# Computational notebook: a nanobody against an ArsR family regulator

The target was a DNA-binding transcriptional regulator of the ArsR family from Oceanotoga teriensis.

Target sequence: MLIINKNILKKLKAISHEERLNILKTLIKEPTCVCELNKNSNYSQPNLSKHLKILKDADIIDYKKEGNKVIYFIIDKKIIEVLKILSI

Starting nanobody, numbered sequentially along the chain: QVQLVESGGGLVRPGGSLRLSCAASGSDSVIYLMGWYRQAPGKQRELVARIKITGSADYADSVKGRFTISRDNAKNAVYLQMNSLKPEDTAVYYCNARTAFNYRSGYWGQGTQVTVSS

Backbone model:
Amino acid sequence: MLIINKNILKKLKAISHEERLNILKTLIKEPTCVCELNKNSNYSQPNLSKHLKILKDADIIDYKKEGNKVIYFIIDKKIIEVLKILSI
Amino acid sequence: QVQLVESGGGLVRPGGSLRLSCAASGSDSVIYLMGWYRQAPGKQRELVARIKITGSADYADSVKGRFTISRDNAKNAVYLQMNSLKPEDTAVYYCNARTAFNYRSGYWGQGTQVTVSS
């Protein structure tokens, strides 16, 4: 009997969205402030904070404060490898 | 706290080859960028090559075509294959690794001496 880890399912659901994959495409390159993430949208993205929360609640990303900036970064090494395999 | 240990330096004749290795330990953090810098006597430390966790690499113009950087993300290790070595490549080579919490300067190894001489 195969039992799917709910944490793994939550992570797969979290990355199954175009905007969240675009966020991760940016973050895999380097830690990135929210201000830069706002600039990288190719169309209006009124829910950036919602997408960041979904990724953070899935333990894929985290943030730190650096002065008055909020810097996001990827913490899940397995997700990084998945993104590389998918050529994102 | 990330600790970096370099190895593979030594004495080699012009035209020879060396392979530098650097292993990172002491943290489970994602290492976004790993690289090699070098410092010759009386000169400033300069970038030789750096490689992102994605595998994308940048090289100094003086080493392009001769040096190849690679990394093993599972081992948190970075390698520098140095071919067609020249006397001007003589320097102490330092490993650098950057995490999200220490991205600006990163962590540095102690260095390994590379000497290219007749």

Every structure here was modelled, and every change in binding was judged from a structure prediction model's confidence in the interface; nothing was measured in the lab.

## V30N and Y103F

Once V30N and Y103F were made together, the binder was predicted to grip the target far more loosely than the reference, here the starting design, did. The reference stayed as it was.

Val30, in CDR1, had packed against the target's Ile75 and Ile80. Asn30 kept Ile80 but exchanged Ile75 for a side-chain hydrogen bond to the backbone of Ile74. In CDR3, Tyr103 had hydrogen-bonded to the target's Glu30 and packed on Pro31; Phe103 touched both but, lacking the hydroxyl, could not keep the hydrogen bond. Backbone hydrogen bonds from the binder's Asp28 to Lys77 and Ile53 to Lys84 also disappeared. A polar side chain probably suited the greasy patch around Ile75 and Ile80 poorly, though the two changes could not be separated.

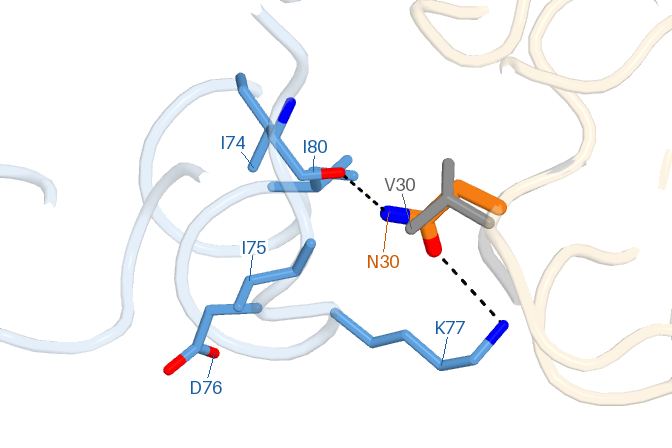
V30N in close-up, with the old side chain gray, the new one orange and the target's residues, among them Ile74, Ile75 and Ile80, blue. Dashes in these pictures mark polar contacts in a single prediction; the text follows the consensus of the predictions, so the two can differ.

## F101L and Y103L

Predicted affinity after F101L and Y103L stood far below that of the reference, which was kept.

Both positions lie in CDR3. Phe101 had packed on the target's Lys64 and Phe73, and Leu101 still reached both. Tyr103 had paired a hydrogen bond to Glu30 with packing on Pro31; Leu103 retained only the packing. Elsewhere, the binder's Tyr32 no longer touched Ile28. The clearest local loss was the hydrogen bond to Glu30, which a hydrocarbon side chain cannot make, but this pair does not show how much each change contributed.

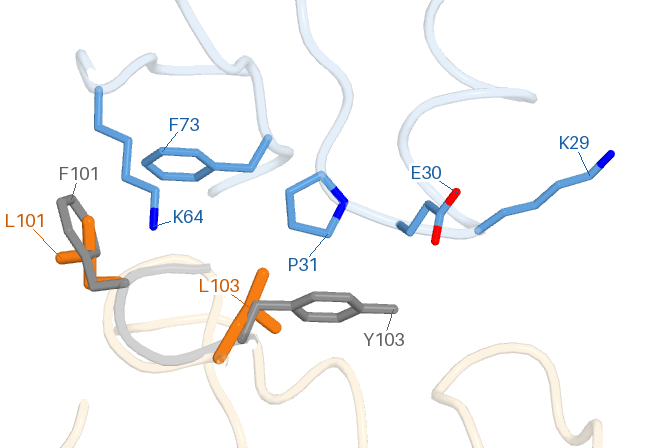
F101L and Y103L in close-up, with the target's Glu30, Pro31, Lys64 and Phe73.

## V30W and Y103G

The design with V30W and Y103G was judged likely to bind the target far less avidly than the reference. The starting design remained the reference.

Val30 had filled a small space against the target's Ile75 and Ile80, while Tyr103 had reached Glu30 and Pro31. With Trp30 and Gly103 in place, the model settled on no reliable placement for either residue, so new contacts could not be read. Trp is much larger than Val, and Gly has no side chain with which to replace Tyr's contacts; either could have contributed.

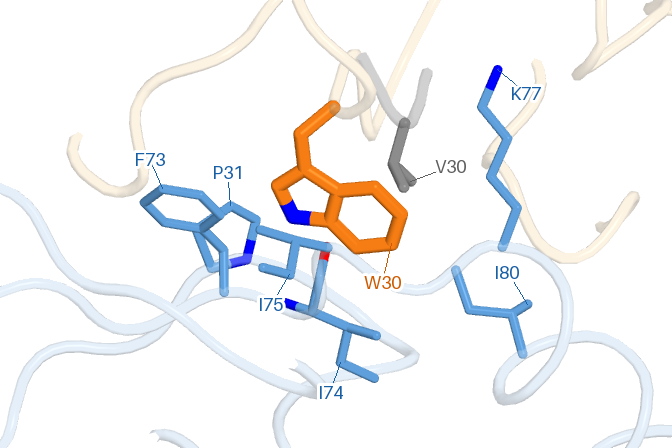
V30W in close-up, with the target's Pro31, Phe73, Ile75, Lys77 and Ile80.

## Y32R

Once Y32R was made, the binder was predicted to grip the target far more loosely than the reference did, and the change was dropped.

Tyr32, in CDR1, had been a hub. It packed on the target's Ile28, Lys29, Glu30, Pro31 and Phe73, and its side chain hydrogen-bonded to the backbone of Ile74. No trustworthy position emerged for Arg32. As the only change, it tied the large predicted loss to this position. A likely reason is that Arg gave up the aromatic ring and brought a positive charge close to the target's Lys29.

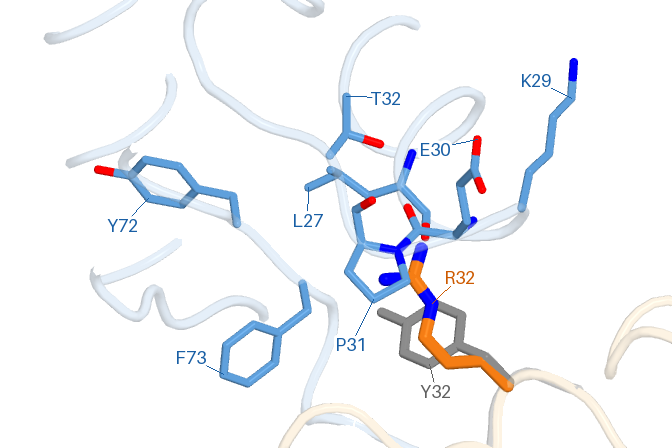
Y32R in close-up, laid onto the earlier design's pose, with the target's Leu27, Lys29, Glu30, Pro31 and Phe73.

## A100P

Predicted affinity after A100P stood about level with that of the reference. With no clear gain, the starting design was retained.

Ala100, in CDR3, had packed on the target's Pro31 and Phe73, and its backbone had hydrogen-bonded to Lys64. Pro100 preserved all of this. Two contacts elsewhere were lost: the hydrogen bond from Asp28's backbone to Lys77 and the one between Tyr103 and Glu30. The preserved local contacts fit the unchanged prediction, although the contacts do not explain why the distant losses cost so little.

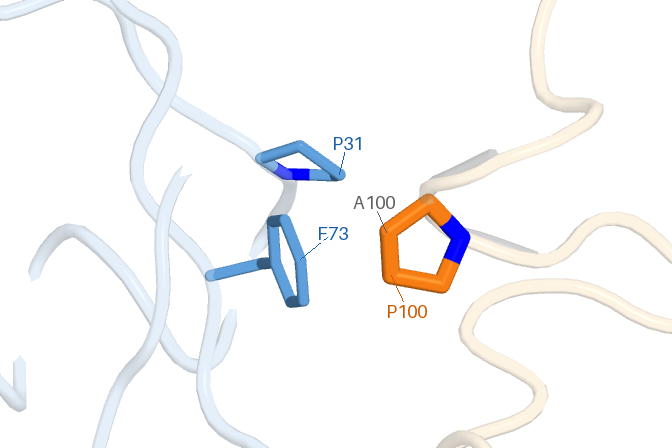
A100P in close-up, with the target's Pro31 and Phe73.

## A100P and F101M

The design with A100P and F101M was judged likely to bind the target more avidly than the reference. It became the new reference, so both changes were carried forward.

Pro100 kept its backbone hydrogen bond to the target's Lys64 and its packing on Phe73, but not its contact with Pro31. Phe101 had packed on Lys64 and Phe73, whereas Met101 packed on Lys64 alone. Tyr32 gained Leu27, while Tyr103 lost its hydrogen bond to Glu30. Since A100P alone had changed little, the predicted gain seemed to depend on Met101, at least beside Pro100. Met's flexible, nonpolar chain may have suited the long aliphatic part of Lys64, but the contact list alone does not account for the gain.

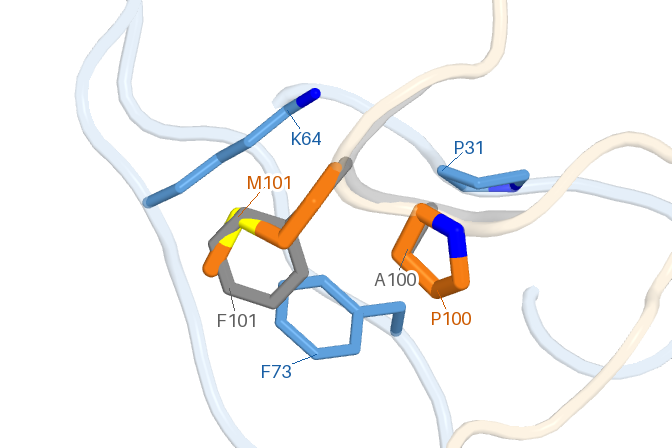
A100P and F101M in close-up, with the target's Pro31, Lys64 and Phe73.

## S29L

Once S29L was made, the binder was predicted to grip the target far more loosely than the reference did. The reference, with Pro100 and Met101, was unchanged.

Ser29 sits in CDR1 and had made only marginal contact with the target's Lys77. Leu29 could not be placed with confidence. Ser had contributed little directly, so a lost contact hardly explains so large a predicted drop. Leu's greater bulk and greasiness may have disturbed the loop, but the contacts cannot confirm that.

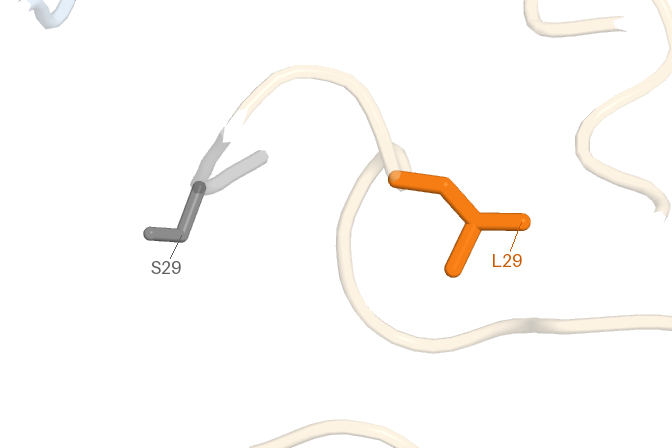
S29L in close-up, laid onto the earlier design's pose, with no target residue close enough to be drawn.

## V30I and R104Y

Predicted affinity after V30I and R104Y stood plainly below that of the reference, and neither change was kept.

Ile30 held on to the target's Ile75 and Ile80 and added packing on Lys77. At the other site, in CDR3, Arg104 had formed a salt bridge with the target's Glu66; Tyr104 had no lasting contact. Tyr carries no positive charge to pair with Glu, so the lost salt bridge is a reasonable explanation. Still, V30I was never tried alone, and its share is unknown.

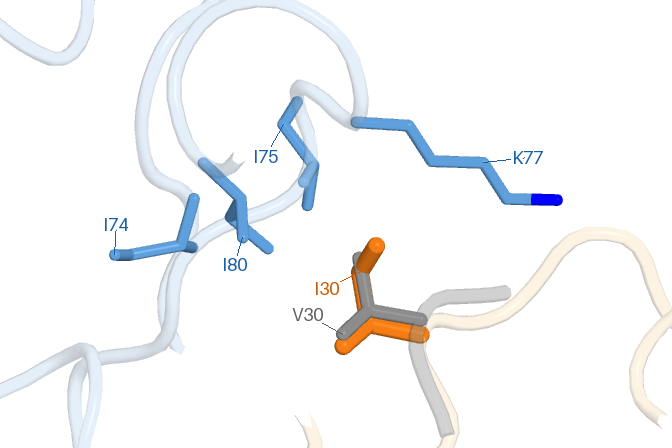
V30I in close-up, with the target's Ile74, Ile75, Lys77 and Ile80.

## V30F and Y32I

The design with V30F and Y32I was judged likely to bind the target far less avidly than the reference, which stayed in place.

Before the changes, Val30 had packed on the target's Ile75 and Ile80. Tyr32 had touched Leu27, Ile28, Lys29, Glu30, Pro31 and Phe73, with side-chain hydrogen bonds to the backbones of Leu27 and Ile74. Neither Phe30 nor Ile32 received a dependable placement. Ile has neither a ring nor a hydroxyl, so it could not reproduce Tyr32's mixed role; the larger Phe30 may also have hurt.

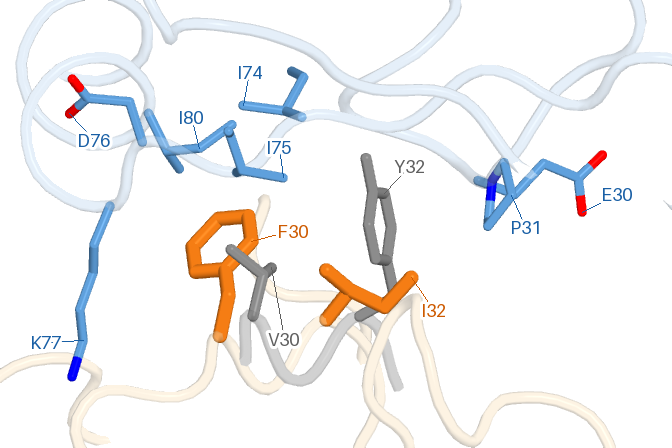
V30F and Y32I in close-up, with the target's Glu30, Pro31, Ile74, Ile75 and Ile80.

## T54F

Once T54F was made, the binder was predicted to grip the target far more loosely than the reference did. The change was not carried forward.

Thr54, in CDR2, had packed on the target's Ile28. Phe54 kept that contact and added Leu83 and Lys84. Meanwhile, Tyr32 lost Leu27, Ile53 lost its backbone hydrogen bond to Lys84, and Arg104 lost its salt bridge with Glu66. The larger ring probably won its local contacts at the expense of the rest of the interface.

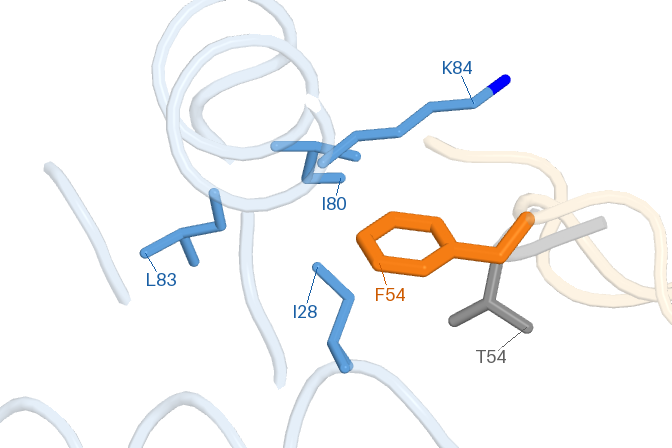
T54F in close-up, with the target's Ile28, Ile80, Leu83 and Lys84.

## S29A and G55D

Predicted affinity after S29A and G55D stood above that of the reference. This design became the new reference, with both changes carried forward.

Ala29 remained at the edge of the interface, just grazing the target's Lys77 as Ser29 had. In CDR2, Gly55 had made no lasting contact, whereas Asp55 formed a salt bridge with the target's Lys84. That pairing of opposite charges is the likeliest source of the predicted gain, though S29A came with it and was not tested separately.

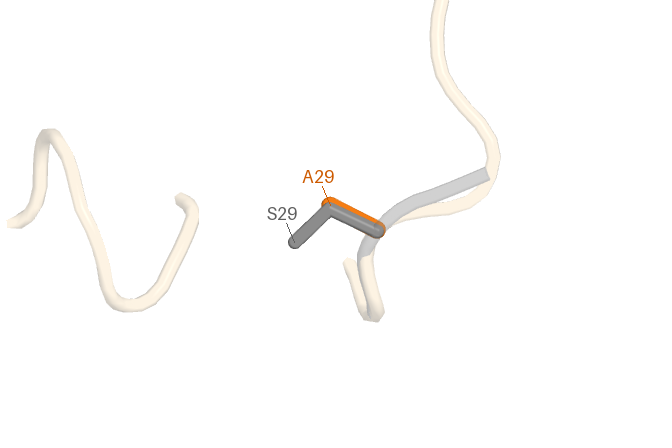
S29A in close-up, with no target residue close enough to be drawn.

## D28Y and Y32L

The design with D28Y and Y32L was judged likely to bind the target far less avidly than the reference, and the reference was kept.

Asp28, in CDR1, had offered a backbone hydrogen bond to the target's Lys77; Tyr28 made no stable contact. Leu32 retained only Pro31 from Tyr32's broad set of contacts and lost the hydrogen bonds to the backbones of Leu27 and Ile74. Val30 gained Lys77 and Met101 gained Phe73, apparently too little to compensate. Leu's lack of a ring and hydroxyl probably mattered, but D28Y may have added to the loss.

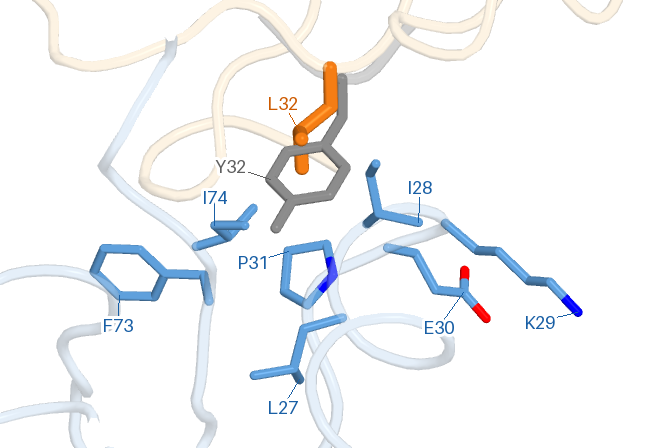
Y32L in close-up, with the target's Leu27, Ile28, Pro31, Phe73 and Ile74.

## T54W

Once T54W was made, the binder was predicted to grip the target far more loosely than the reference did. Thr54 was retained.

Thr54 had packed on the target's Ile28. Trp54 added Leu83, Lys84 and Ile88, yet Tyr32 lost its packing on Leu27. As with Phe at this position, more local contact did not bring stronger predicted binding. Excess bulk is the probable common cause.

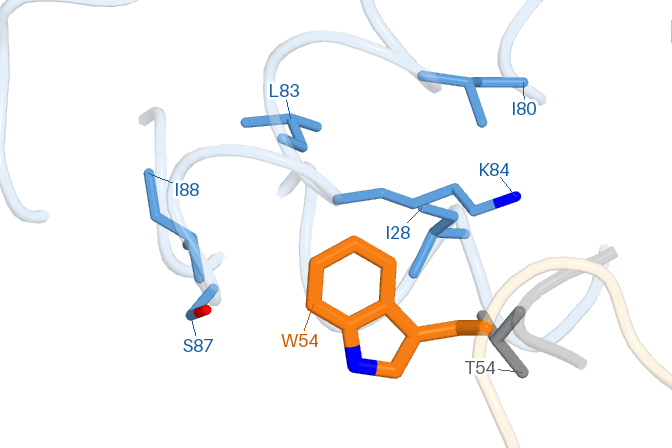
T54W in close-up, with the target's Ile28, Leu83, Lys84 and Ile88.

## Y32W

Predicted affinity after Y32W stood far below that of the reference, so Tyr32 was kept.

Trp32 packed only on the target's Glu30 and Pro31, losing Tyr32's other packing and its hydrogen bonds to the backbones of Leu27 and Ile74. Tyr103 shifted its contacts from Pro31 to Lys64 and Glu66, including a hydrogen bond to Glu66. Trp is aromatic but larger and has no hydroxyl, which suggests that a ring alone was not enough here.

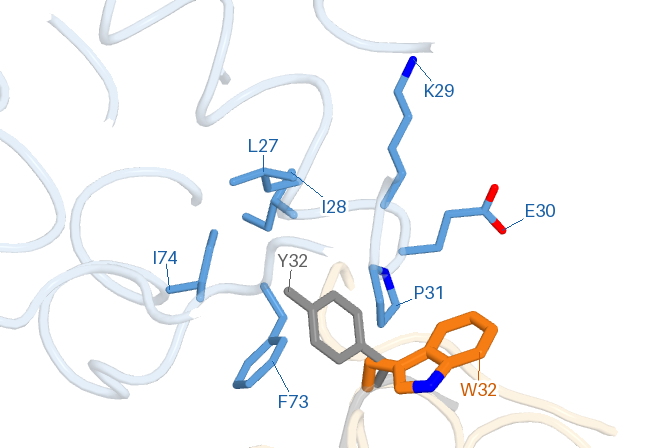
Y32W in close-up, with the target's Leu27, Glu30, Pro31, Phe73 and Ile74.

## L33I

The design with L33I was judged likely to bind the target more avidly than the reference. It became the new reference, and Ile33 was carried forward.

Residue 33, in CDR1, had no lasting contact with the target either before or after the change. Leu and Ile are both nonpolar and equal in size, differing in where they branch. A subtle effect on packing within the binder is possible, but the contacts do not explain the predicted gain.

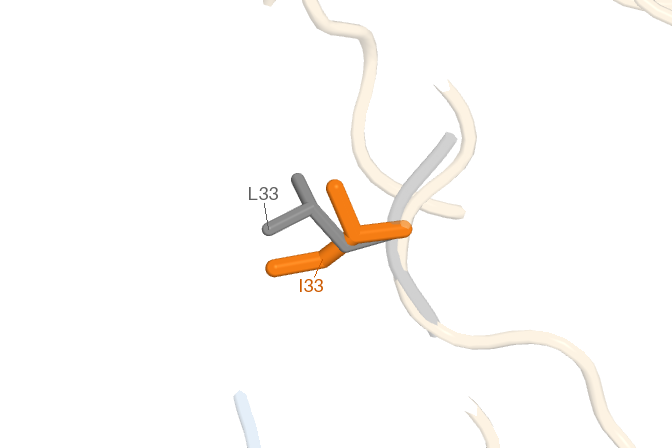
L33I in close-up, with no target residue close enough to be drawn.

## V30M and M101P

Once V30M and M101P were made, the binder was predicted to grip the target far more loosely than the reference did. The reference stood.

Val30 had packed on the target's Ile75 and Ile80, and Met101 on Lys64. The model gave no dependable position for Met30 or Pro101, so the fate of those contacts is uncertain. Met's longer chain may have fitted poorly where Val had sat, and Pro's short, rigid ring could not reach out as Met does. The two effects could not be separated.

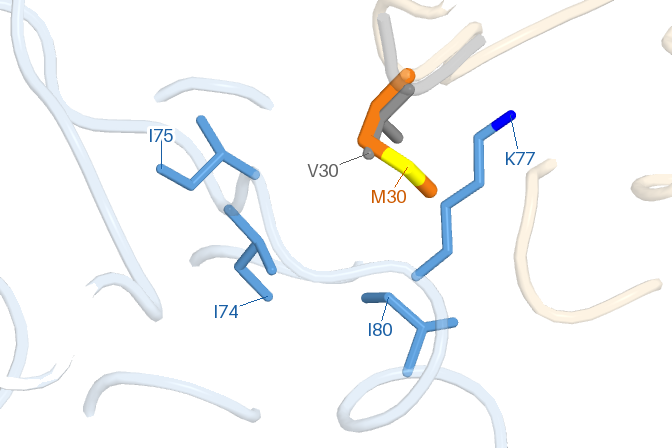
V30M in close-up, with the target's Ile74, Ile75, Lys77 and Ile80.

## The final design

The best design overall was the one completed by L33I. It carried S29A, L33I, G55D, A100P and F101M, and its predicted binding was far stronger than that of the starting nanobody.

Final nanobody sequence: QVQLVESGGGLVRPGGSLRLSCAASGSDAVIYIMGWYRQAPGKQRELVARIKITDSADYADSVKGRFTISRDNAKNAVYLQMNSLKPEDTAVYYCNARTPMNYRSGYWGQGTQVTVSS

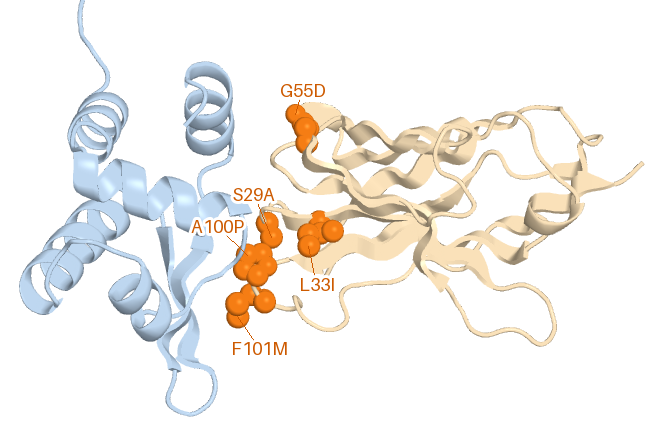
The whole final complex, with the target pale blue, the binder pale orange and the side chains that differ from the start shown as orange spheres.

## What this target wants from a binder

The predictions favor Tyr at binder position 32 above all. Its ring packs across the target's Leu27 to Pro31 stretch and Phe73, while its side chain hydrogen-bonds to the backbones of Leu27 and Ile74. Arg and Trp each failed to replace it in single-change designs; Ile and Leu also fared badly, though alongside other changes.

Position 30 seems to want a compact, nonpolar side chain against Ile75 and Ile80. Val was never bettered, but every alternative was tested with a second change, so this remains tentative. Position 54 favors small Thr beside Ile28: both Phe and Trp gained contacts and still lost predicted affinity.

Charge matters at the edges. The predictions favor an acidic residue at 55 to meet the target's Lys84, and Arg at 104 to meet Glu66, although neither was isolated. In CDR3, Pro100 with Met101 is favored near Lys64 and Phe73. Tyr103 is the safer choice beside Pro31, but its replacements all came in pairs, and its hydrogen bond to Glu30 was absent from the best design.

Position 29 favors something small, since Leu was costly there, while Ile33 helped for reasons the contacts do not show. Overall, the predictions advise against bulk at 54, against losing Tyr32, and against judging a change by its number of new contacts alone.